Residue replacements in an antibody Fv against a Ferrimonas thioesterase domain protein

Target, a thioesterase domain protein from Ferrimonas: MHTQWIQQLTALWHSTIPIAAQMGIRATDFDGDTLTTEADFAANQNLHGTMFAGSIYSHATLTGWGRVWLALQAQGLAGDIVLAEGQIHYRKPVTEAPQCRCTAQAVDLSALREGRNARVSLTVTLGQAARFEGRFVVLPVVPSEP

Starting Fv, with VH and VL each numbered sequentially: VH: QVQLQQSGPGLVKPSGTLSLTCAVSGASVTSPAFWSWVRQSPGRGLEWIGGIFLGDIIFYSPSLKSRVTMSVDQPKNQFSLHLTSVTAADTAVYYCARMNFRDDYWGQGTLVTVSS VL: DIQLTQSPSSLSVSVGDRVTITCRASQAVTRFLAWYQQKPGKAPKLLLYAARRLQSGVPSRFSGSGSGTDFTLTISSLQPEDFATYYCQHFLPPPFFGGGTKVEIK

A model of the two together, with the target as the first chain:
């Protein structure tokens, strides 16, 4: 369990992405392969008392983003993470506090060492209620020339 | 509109405990930000001591971790610093601050002197 | 933890000079870097965030550059009110400060 990294990730989201703070998204566990996150249920409800579909998508997207960020930390790399494409399938209503999970055993970021964009495809699940497929691009950081 | 008001004693005896409180208006102390303590001693720059995020995620400076605790009093909308086993090296101006990626708010500063 | 090293530690300059201050991080921070200005007896004040973006009310003579590990704060034409100490801070939690650069007038 990587307690410091998940605390850093939560703080980074809330301090830099105001909507993530309103959603109450938090990283709750990371075992080296699987990132687990939660979001507030009440703040994200629709008119039917279930979770708003846009919030489900946003929660899943940030979970995928976070999994890429953790891979960057684990490999001692840096880059700007951008979602290039996202697809979600909604299967069941969400009627309680949501939990997203994103598992990846090897995230290939080697292109960054060559100054090129890295591409990462990830799957995020919200139990049996939703499945998100995301393609992320990590842009390399160019050293400053002072 | 966010305002931070510091309180606490300005004189602490060696080996005692430095205790400071920051009262917050215009925002909740559990709102998303680093609710931080920063100090500045003569001959030194700014030193981030620690911060509380969302009322329960706490980061401490590694150099002070063994002696520092921080807490939130949510009903009073306050957060506090306790630094134990103080020496003359802990004499500094102490600031509370709300820090975000895009903005900052600071308390007025409190000079704390560690002296017999 | 990410250490920030500022240079120079101090400099003596005249009004109208171009001032350049550097900040080097021990690990890449991408664009999570801020610059603060502090005048004697006052709390620090955020000047730039995201390495290059000016905080509201900050004059355009201030600019920032850099990404990754090497960052620069530039004052294009120093004004009398710019004599102060400048600190960089990374914003990858936990947020640490650099050692500071004191900008002095004769």
């Amino acid at each position: 369990m990587h307690t410091q990294w998940i605390q850093q990730l939560t703080a980074l989201w809330h301090s830099t992405i105001p909507i993530a703070a309103q959603m109450g998204i938090r990283a709750t566990d990371f075992d080296g392969d699987t990132l687990t996150t939660e979001a507030d249920f009440a703040a994200n409800q629709n008119l039917h008392g279930t979770m708003f579909a846009g919030s489900i998508y946003s929660h899943a997207t940030l979970t995928g983003w976070g999994r890429v960020w953790l891979a960057l930390q684990a490999q001692g790399l840096a880059g700007d993470i951008v979602l290039a494409e996202g697809q979600i399938h909604y299967r069941k209503p969400v009627t309680e506090a949501p939990q997203c999970r994103c598992t990846a055993q090897a995230v290939d970021l080697s292109a960054l060492r060559e100054g090129r964009n890295a591409r990462v495809s990830l799957t995020v699940t919200l139990g049996q209620a939703a499945r998100f497929e995301g393609r992320f691009v990590v842009l390399p950081v160019v050293p400053s020339e002072p | 509109q966010v305002q931070l008001q510091q309180s606490g004693p300005g004189l602490v005896k060696p080996s005692g405990t430095l205790s400071l409180t920051c009262a917050v208006s215009g925002a909740s102390v559990t709102s998303p930000a680093f609710w931080s303590w920063v100090r500045q001693s003569p001959g030194r720059g700014l030193e981030w001591i620690g911060g509380i995020f969302l009322g329960d995620i706490i980061f401490y400076s590694p150099s002070l971790k063994s002696r520092v605790t921080m807490s939130v009093d949510q009903p009073k909308n306050q957060f506090s610093l306790h630094l134990t086993s103080v020496t003359a090296a802990d004499t500094a101006v102490y600031y509370c601050a709300r820090m975000n990626f895009r903005d900052d708010y600071w308390g007025q500063g409190t000079l704390v002197t560690v002296s017999s | 933890d990410i250490q920030l090293t500022q240079s120079p530690s101090s400099l003596s300059v005249s009004v109208g000079d171009r001032v350049t201050i550097t900040c080097r991080a021990s690990q890449a921070v991408t664009r999570f870097l801020a610059w603060y200005q502090q005048k004697p007896g006052k709390a620090p004040k955020l000047l730039l965030y995201a390495a290059r973006r000016l905080q509201s009310g900050v004059p355009s003579r201030f600019s920032g550059s850099g990404s990754g590990t090497d960052f620069t704060l530039t004052i294009s034409s120093l004004q009398p009110e710019d004599f102060a100490t400048y600190y960089c801070q990374h914003f990858l939690p936990p947020p640490f400060f650099g050692g500071g650069t004191k900008v002095e007038i004769k």

All structures and binding changes here are computed predictions, not measurements.

1. How does predicted binding shift, if at all, with VL P93A? Result: It shifts downward. In CDR-L3, P93 rests against target A11 and makes a backbone hydrogen bond to target Q8. The mutant cannot be placed reliably. Alanine can still offer that backbone bond, so proline's rigidity or its A11 contact may matter in this version of the loop.

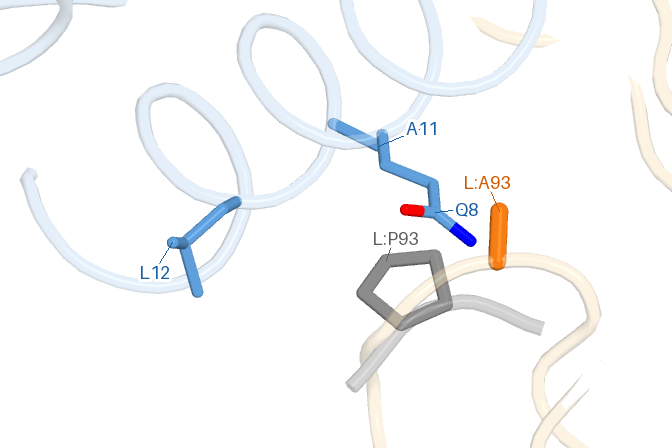
VL P93A near target Q8, A11 and L12, with the old side chain gray, the new one orange and target residues blue. Each close-up shows one of several predicted models, with close polar atoms joined by dashes; some don't hold up in repeat predictions, and the text doesn't count them.

2. Could VH F59Y give the binder a tighter predicted hold on the target? Result: No, a looser hold. F59, in CDR-H2, lies against Q7, Q8 and A11 on a target helix. Tyrosine keeps the ring but adds a hydroxyl, which may lack room or a partner. The mutant's pose is too uncertain to tell.

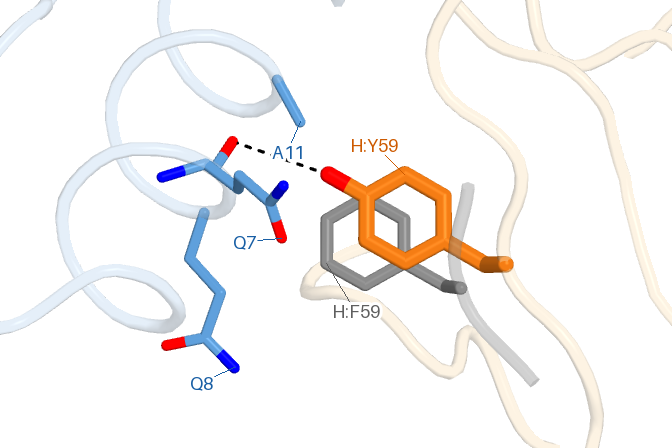
VH F59Y near target Q7, Q8 and A11.

3. Does VL P93Y do anything to predicted binding? Result: Yes, it weakens it, and no dependable pose emerges. Tyrosine frees the backbone and puts a bulky ring close to target Q8 and A11. With both alanine and tyrosine scoring below the starting design, the loss of proline is a simpler explanation than size.

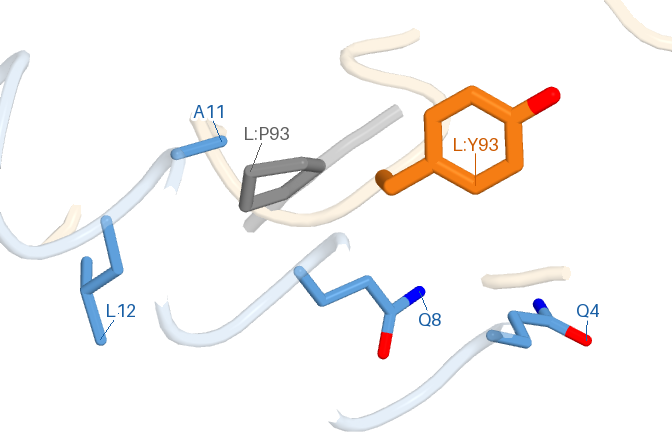
VL P93Y near target Q4, Q8, A11 and L12.

4. Does VH F53Y show enhanced predicted affinity over the working design? Result: No, diminished. F53, in CDR-H2, covers target A11, H14 and S15. The mutant's placement is uncertain, but burying an extra hydroxyl against this helix face could be costly.

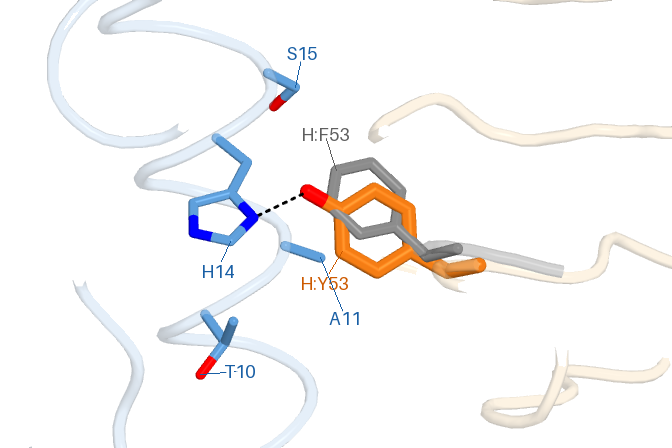
VH F53Y near target T10, A11, H14 and S15.

5. Is VL P94T expected to bind more tightly or more loosely than the working design? Result: More loosely, with no clear binding mode. P94 only grazes target Q8, so direct contact explains little. Its ring may instead set the shape of CDR-L3.

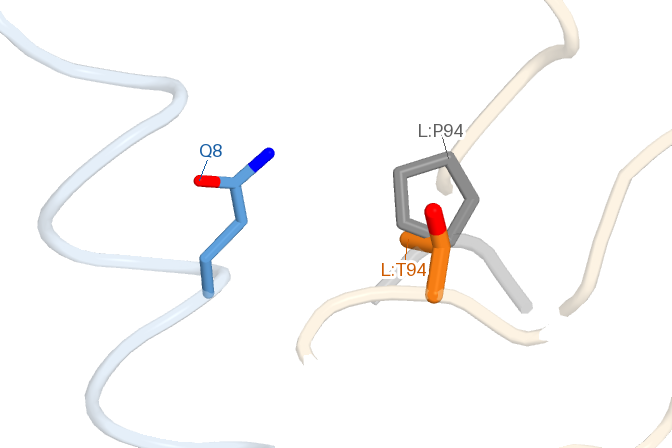
VL P94T near target Q8.

6. Which way, if any, does VL F91S move predicted binding? Result: Downward. F91 sits against target S15 from CDR-L3, and the mutant has no trustworthy pose. Small, polar serine probably leaves empty the space that the ring fills.

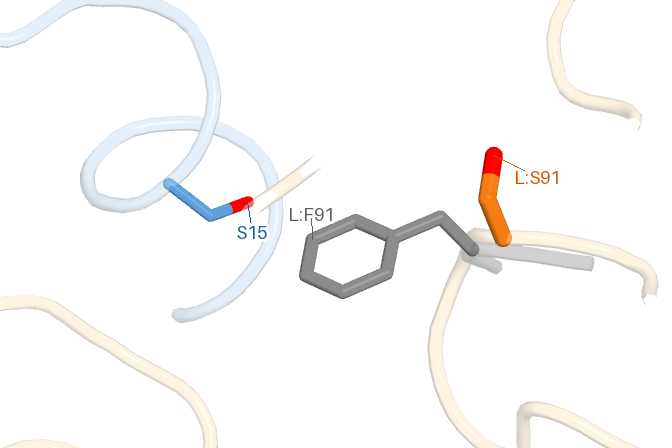
VL F91S near target S15.

7. Could VH F53S tighten the modelled hold? Result: No, it loosens it and leaves the pose unresolved. Serine cannot span target A11, H14 and S15 as phenylalanine does. Together with F53Y, this suggests that the site prefers a large, wholly nonpolar side chain.

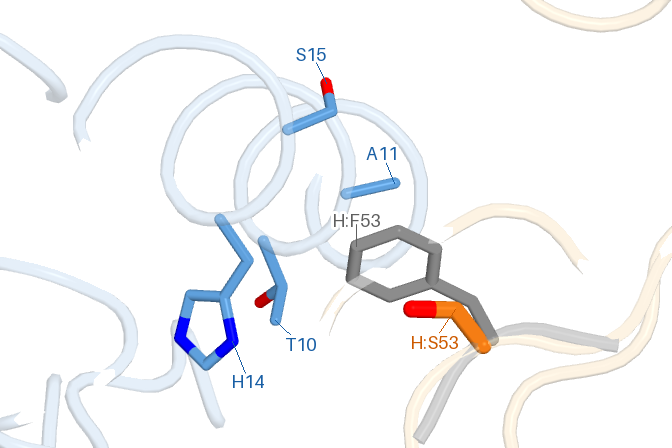
VH F53S, laid onto the earlier design's pose, near target T10, A11, H14 and S15.

8. Does VL P95F affect predicted binding at all? Result: Yes, it strengthens it, and this mutant becomes the working design. Neither residue at this CDR-L3 position touches the target consistently. Elsewhere, VH I57 loses contact with target T10, VL T30 with target V141, and VL F91 with target S15. The contacts do not explain the gain, though a change in loop shape might.

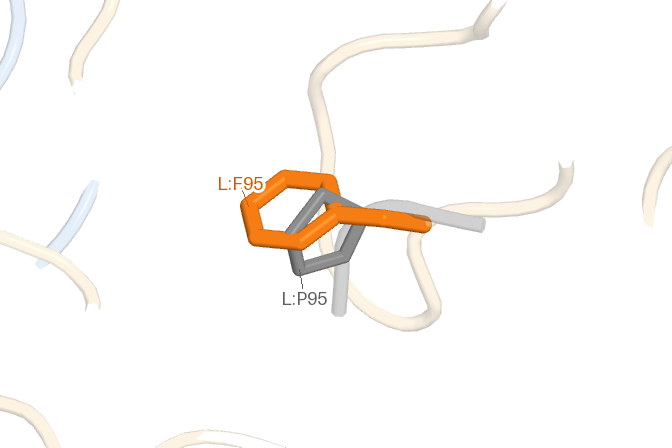
VL P95F, with no target residue close enough to draw.

9. Is predicted affinity enhanced by VL Q55A? Result: Yes, enhanced, and the replacement joins VL P95F in the working design. This CDR-L2 position has no lasting target contact before or after. However, VL F91 returns to target S15 and VL L92 now meets target Q8, suggesting that the smaller side chain indirectly helps CDR-L3 settle on the helix.

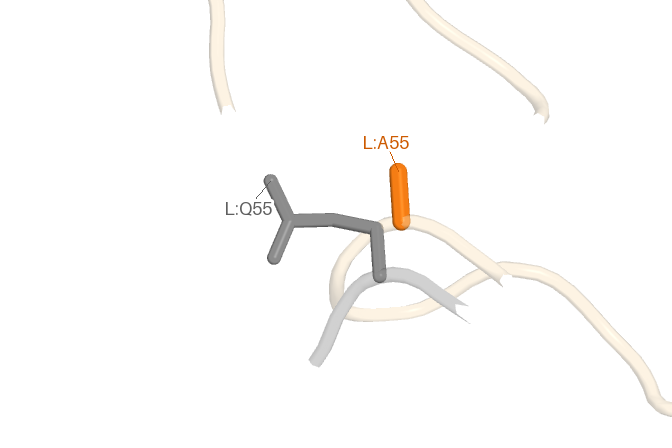
VL Q55A, with no target residue close enough to draw.

10. Should VH F34W be expected to bind more tightly or more loosely than the working design? Result: Far more loosely. F34, in CDR-H1, presses against target A11, and with tryptophan the complex cannot be modelled with confidence. The larger ring may not fit the interface as it is arranged in this design.

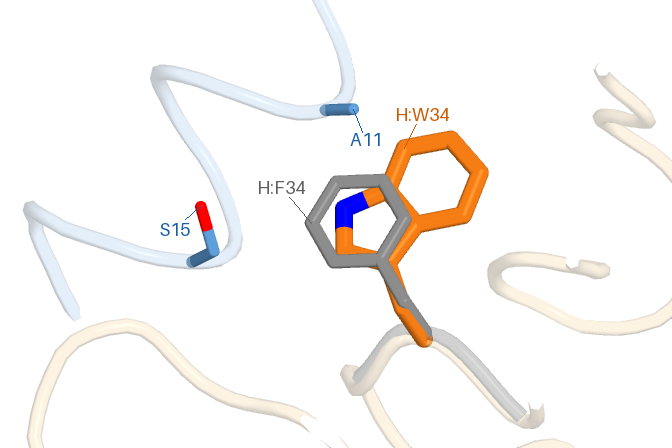
VH F34W, laid onto the earlier design's pose, near target A11 and S15.

11. How does computed binding respond to VL T30H? Result: It shifts sharply downward, and the pose becomes unreliable. T30, in CDR-L1, only brushes target A78, G79 and D80. Such light contact hardly accounts for the drop. Histidine might crowd this edge or disturb the neighboring VL R31, which forms a salt bridge with target D80.

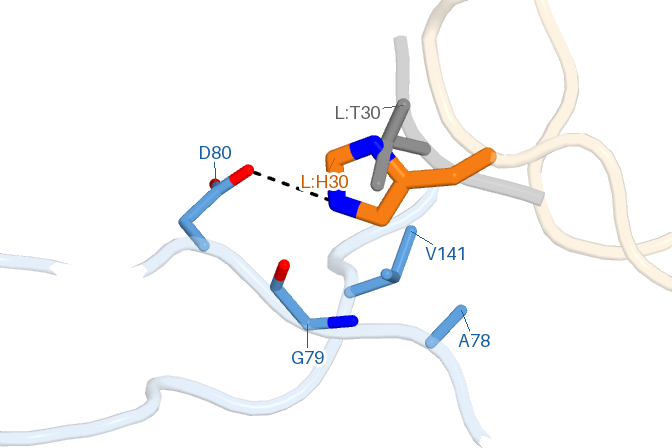
VL T30H near target A78, G79, D80 and V141.

12. Could VH R102I give a tighter predicted hold? Result: No, a much looser one, without a settled pose. R102 reaches from CDR-H3 to hydrogen-bond with the backbone of target T16. Isoleucine has no side-chain donor and no charge, so losing this polar link is a likely cause.

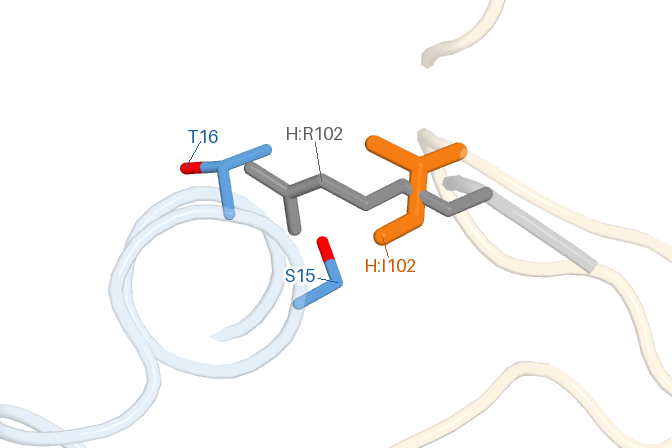
VH R102I near target S15 and T16.

13. Does VH F59I make any difference to predicted binding? Result: Yes, it weakens it greatly, and the binder has no reliable placement. Isoleucine is hydrophobic, but its branched shape probably cannot replace a flat ring across target Q7, Q8 and A11. With F59Y also unfavorable, both shape and lack of polarity seem to count.

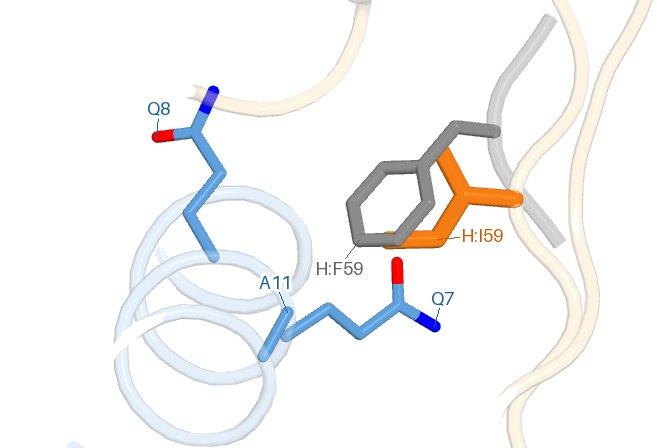
VH F59I near target Q7, Q8 and A11.

14. Does VH N100Q improve on the working design's predicted affinity? Result: No, it diminishes it. N100, in CDR-H3, skims target S15, whereas glutamine makes no persistent target contact. VL F91 also loses its contact with S15. The same amide on a longer arm may upset the local fit.

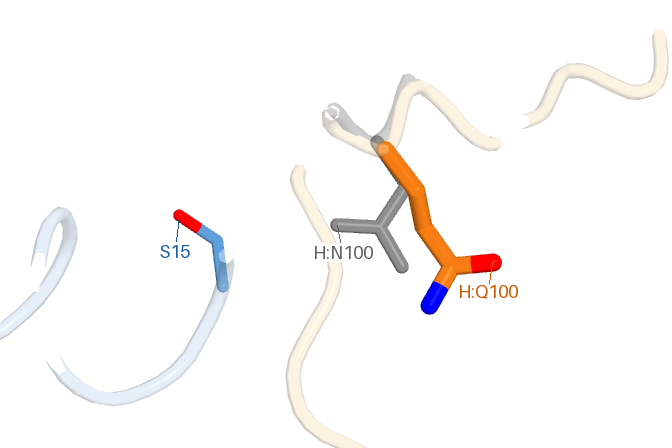
VH N100Q near target S15.

15. With VL P95F and Q55A in place, is VL P93A predicted to bind more tightly or more loosely than the working design? Result: More tightly, and it is carried forward. Alanine keeps the backbone hydrogen bond to target Q8, and VH I57 regains target T10. Unlike in mutant 1, the proline being replaced no longer rests on target A11, so there may be less to lose. The reversal comes with the two earlier replacements, and their shares cannot be separated.

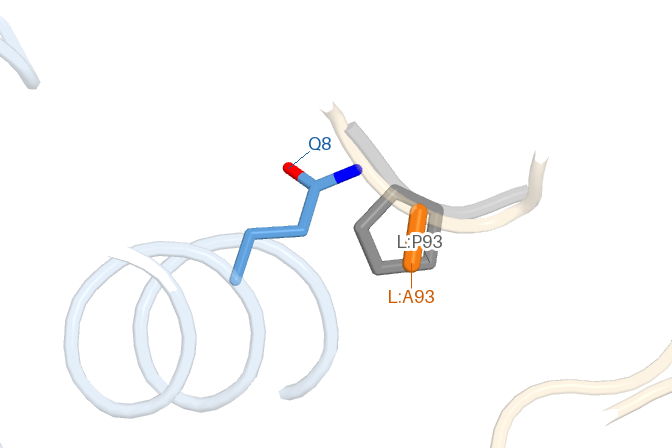
VL P93A near target Q8.

16. What shift in predicted binding, if any, comes with VL P94K? Result: A large downward one, with no convincing pose. P94 just reaches target Q4 and Q8. Threonine was also unfavorable here, which supports a role for proline in shaping the loop. Lysine's length and charge may add to the cost.

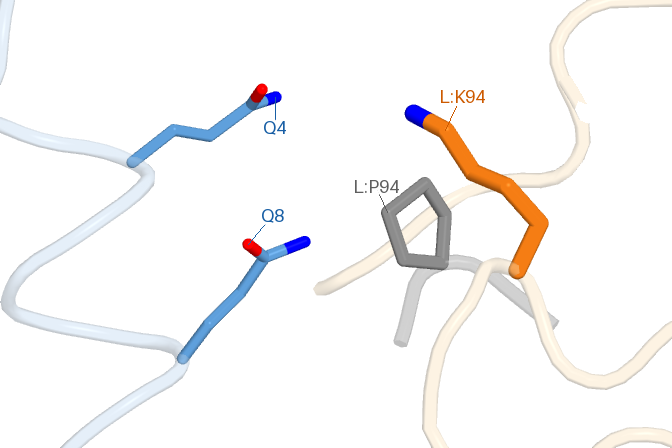
VL P94K near target Q4 and Q8.

17. With VL P93A also present, could VH F34W give a tighter predicted hold? Result: Yes, a tighter hold, and the replacement is kept. Tryptophan lies against target A11, as phenylalanine did. VH F59 gives up A11 and gains target Q4, VH F101 gains target S15, and VH P32 leaves target H14. This mutant differs from mutant 10 only by VL P93A, which may let the loops adjust around the larger ring.

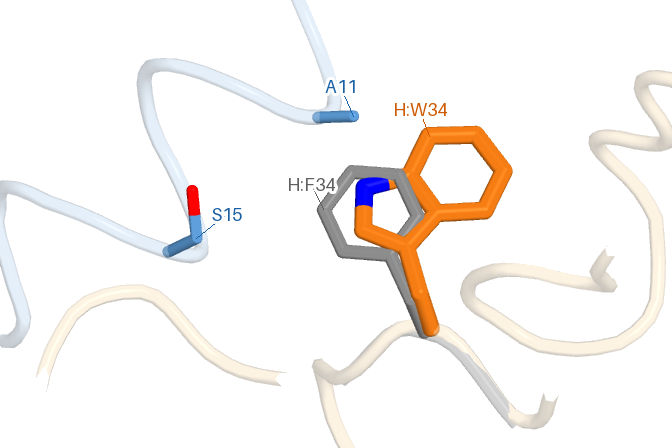
VH F34W near target A11 and S15.

The best design carries VH F34W with VL Q55A, P93A and P95F. It is predicted to bind far better than the start, and its modelled interface is confident.

Final sequence: VH: QVQLQQSGPGLVKPSGTLSLTCAVSGASVTSPAWWSWVRQSPGRGLEWIGGIFLGDIIFYSPSLKSRVTMSVDQPKNQFSLHLTSVTAADTAVYYCARMNFRDDYWGQGTLVTVSS VL: DIQLTQSPSSLSVSVGDRVTITCRASQAVTRFLAWYQQKPGKAPKLLLYAARRLASGVPSRFSGSGSGTDFTLTISSLQPEDFATYYCQHFLAPFFFGGGTKVEIK

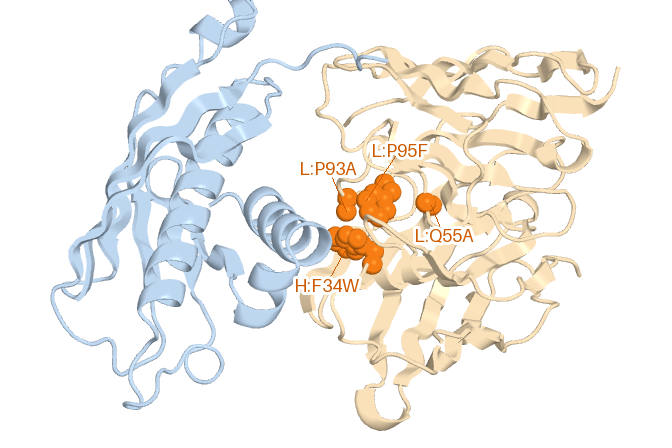
The final complex, with the target pale blue, the binder pale orange and side chains that differ from the start as orange spheres.

The predictions favor a binder that covers the target's helical face from Q4 to T16 with aromatic and other nonpolar side chains. VH F53 spans target A11, H14 and S15, while VH F59 spans target Q4, Q7 and Q8, and phenylalanine is preferred to the alternatives tried at both. VH W34 covers target A11, and VH F101 and VL F91 meet at target S15. Further nonpolar contacts, not tested by replacement, come from VH L54 on target H14, VH I57 on target Q7 and T10, VL F32 on target L12, and VL L92 on target Q8 and W69.

Polar links surround this core. VH R102 bonds to the target T16 backbone, and the VL A93 backbone bonds to target Q8. Salt bridges join VH D56 to target R26 and VL R31 to target D80, while framework residues VL G66 and S67 hydrogen-bond to target S144 and V142, respectively.

The predictions disfavor adding hydroxyls to VH F53 or F59, trading those rings or VL F91 for smaller side chains, and making VH R102 nonpolar. They also favor keeping VL T30, VL P94 and VH N100, light as their contacts are. Away from the target, they prefer VL F95 and A55. Context matters: VL A93 is favored with those two present, and VH W34 only once VL A93 has joined them.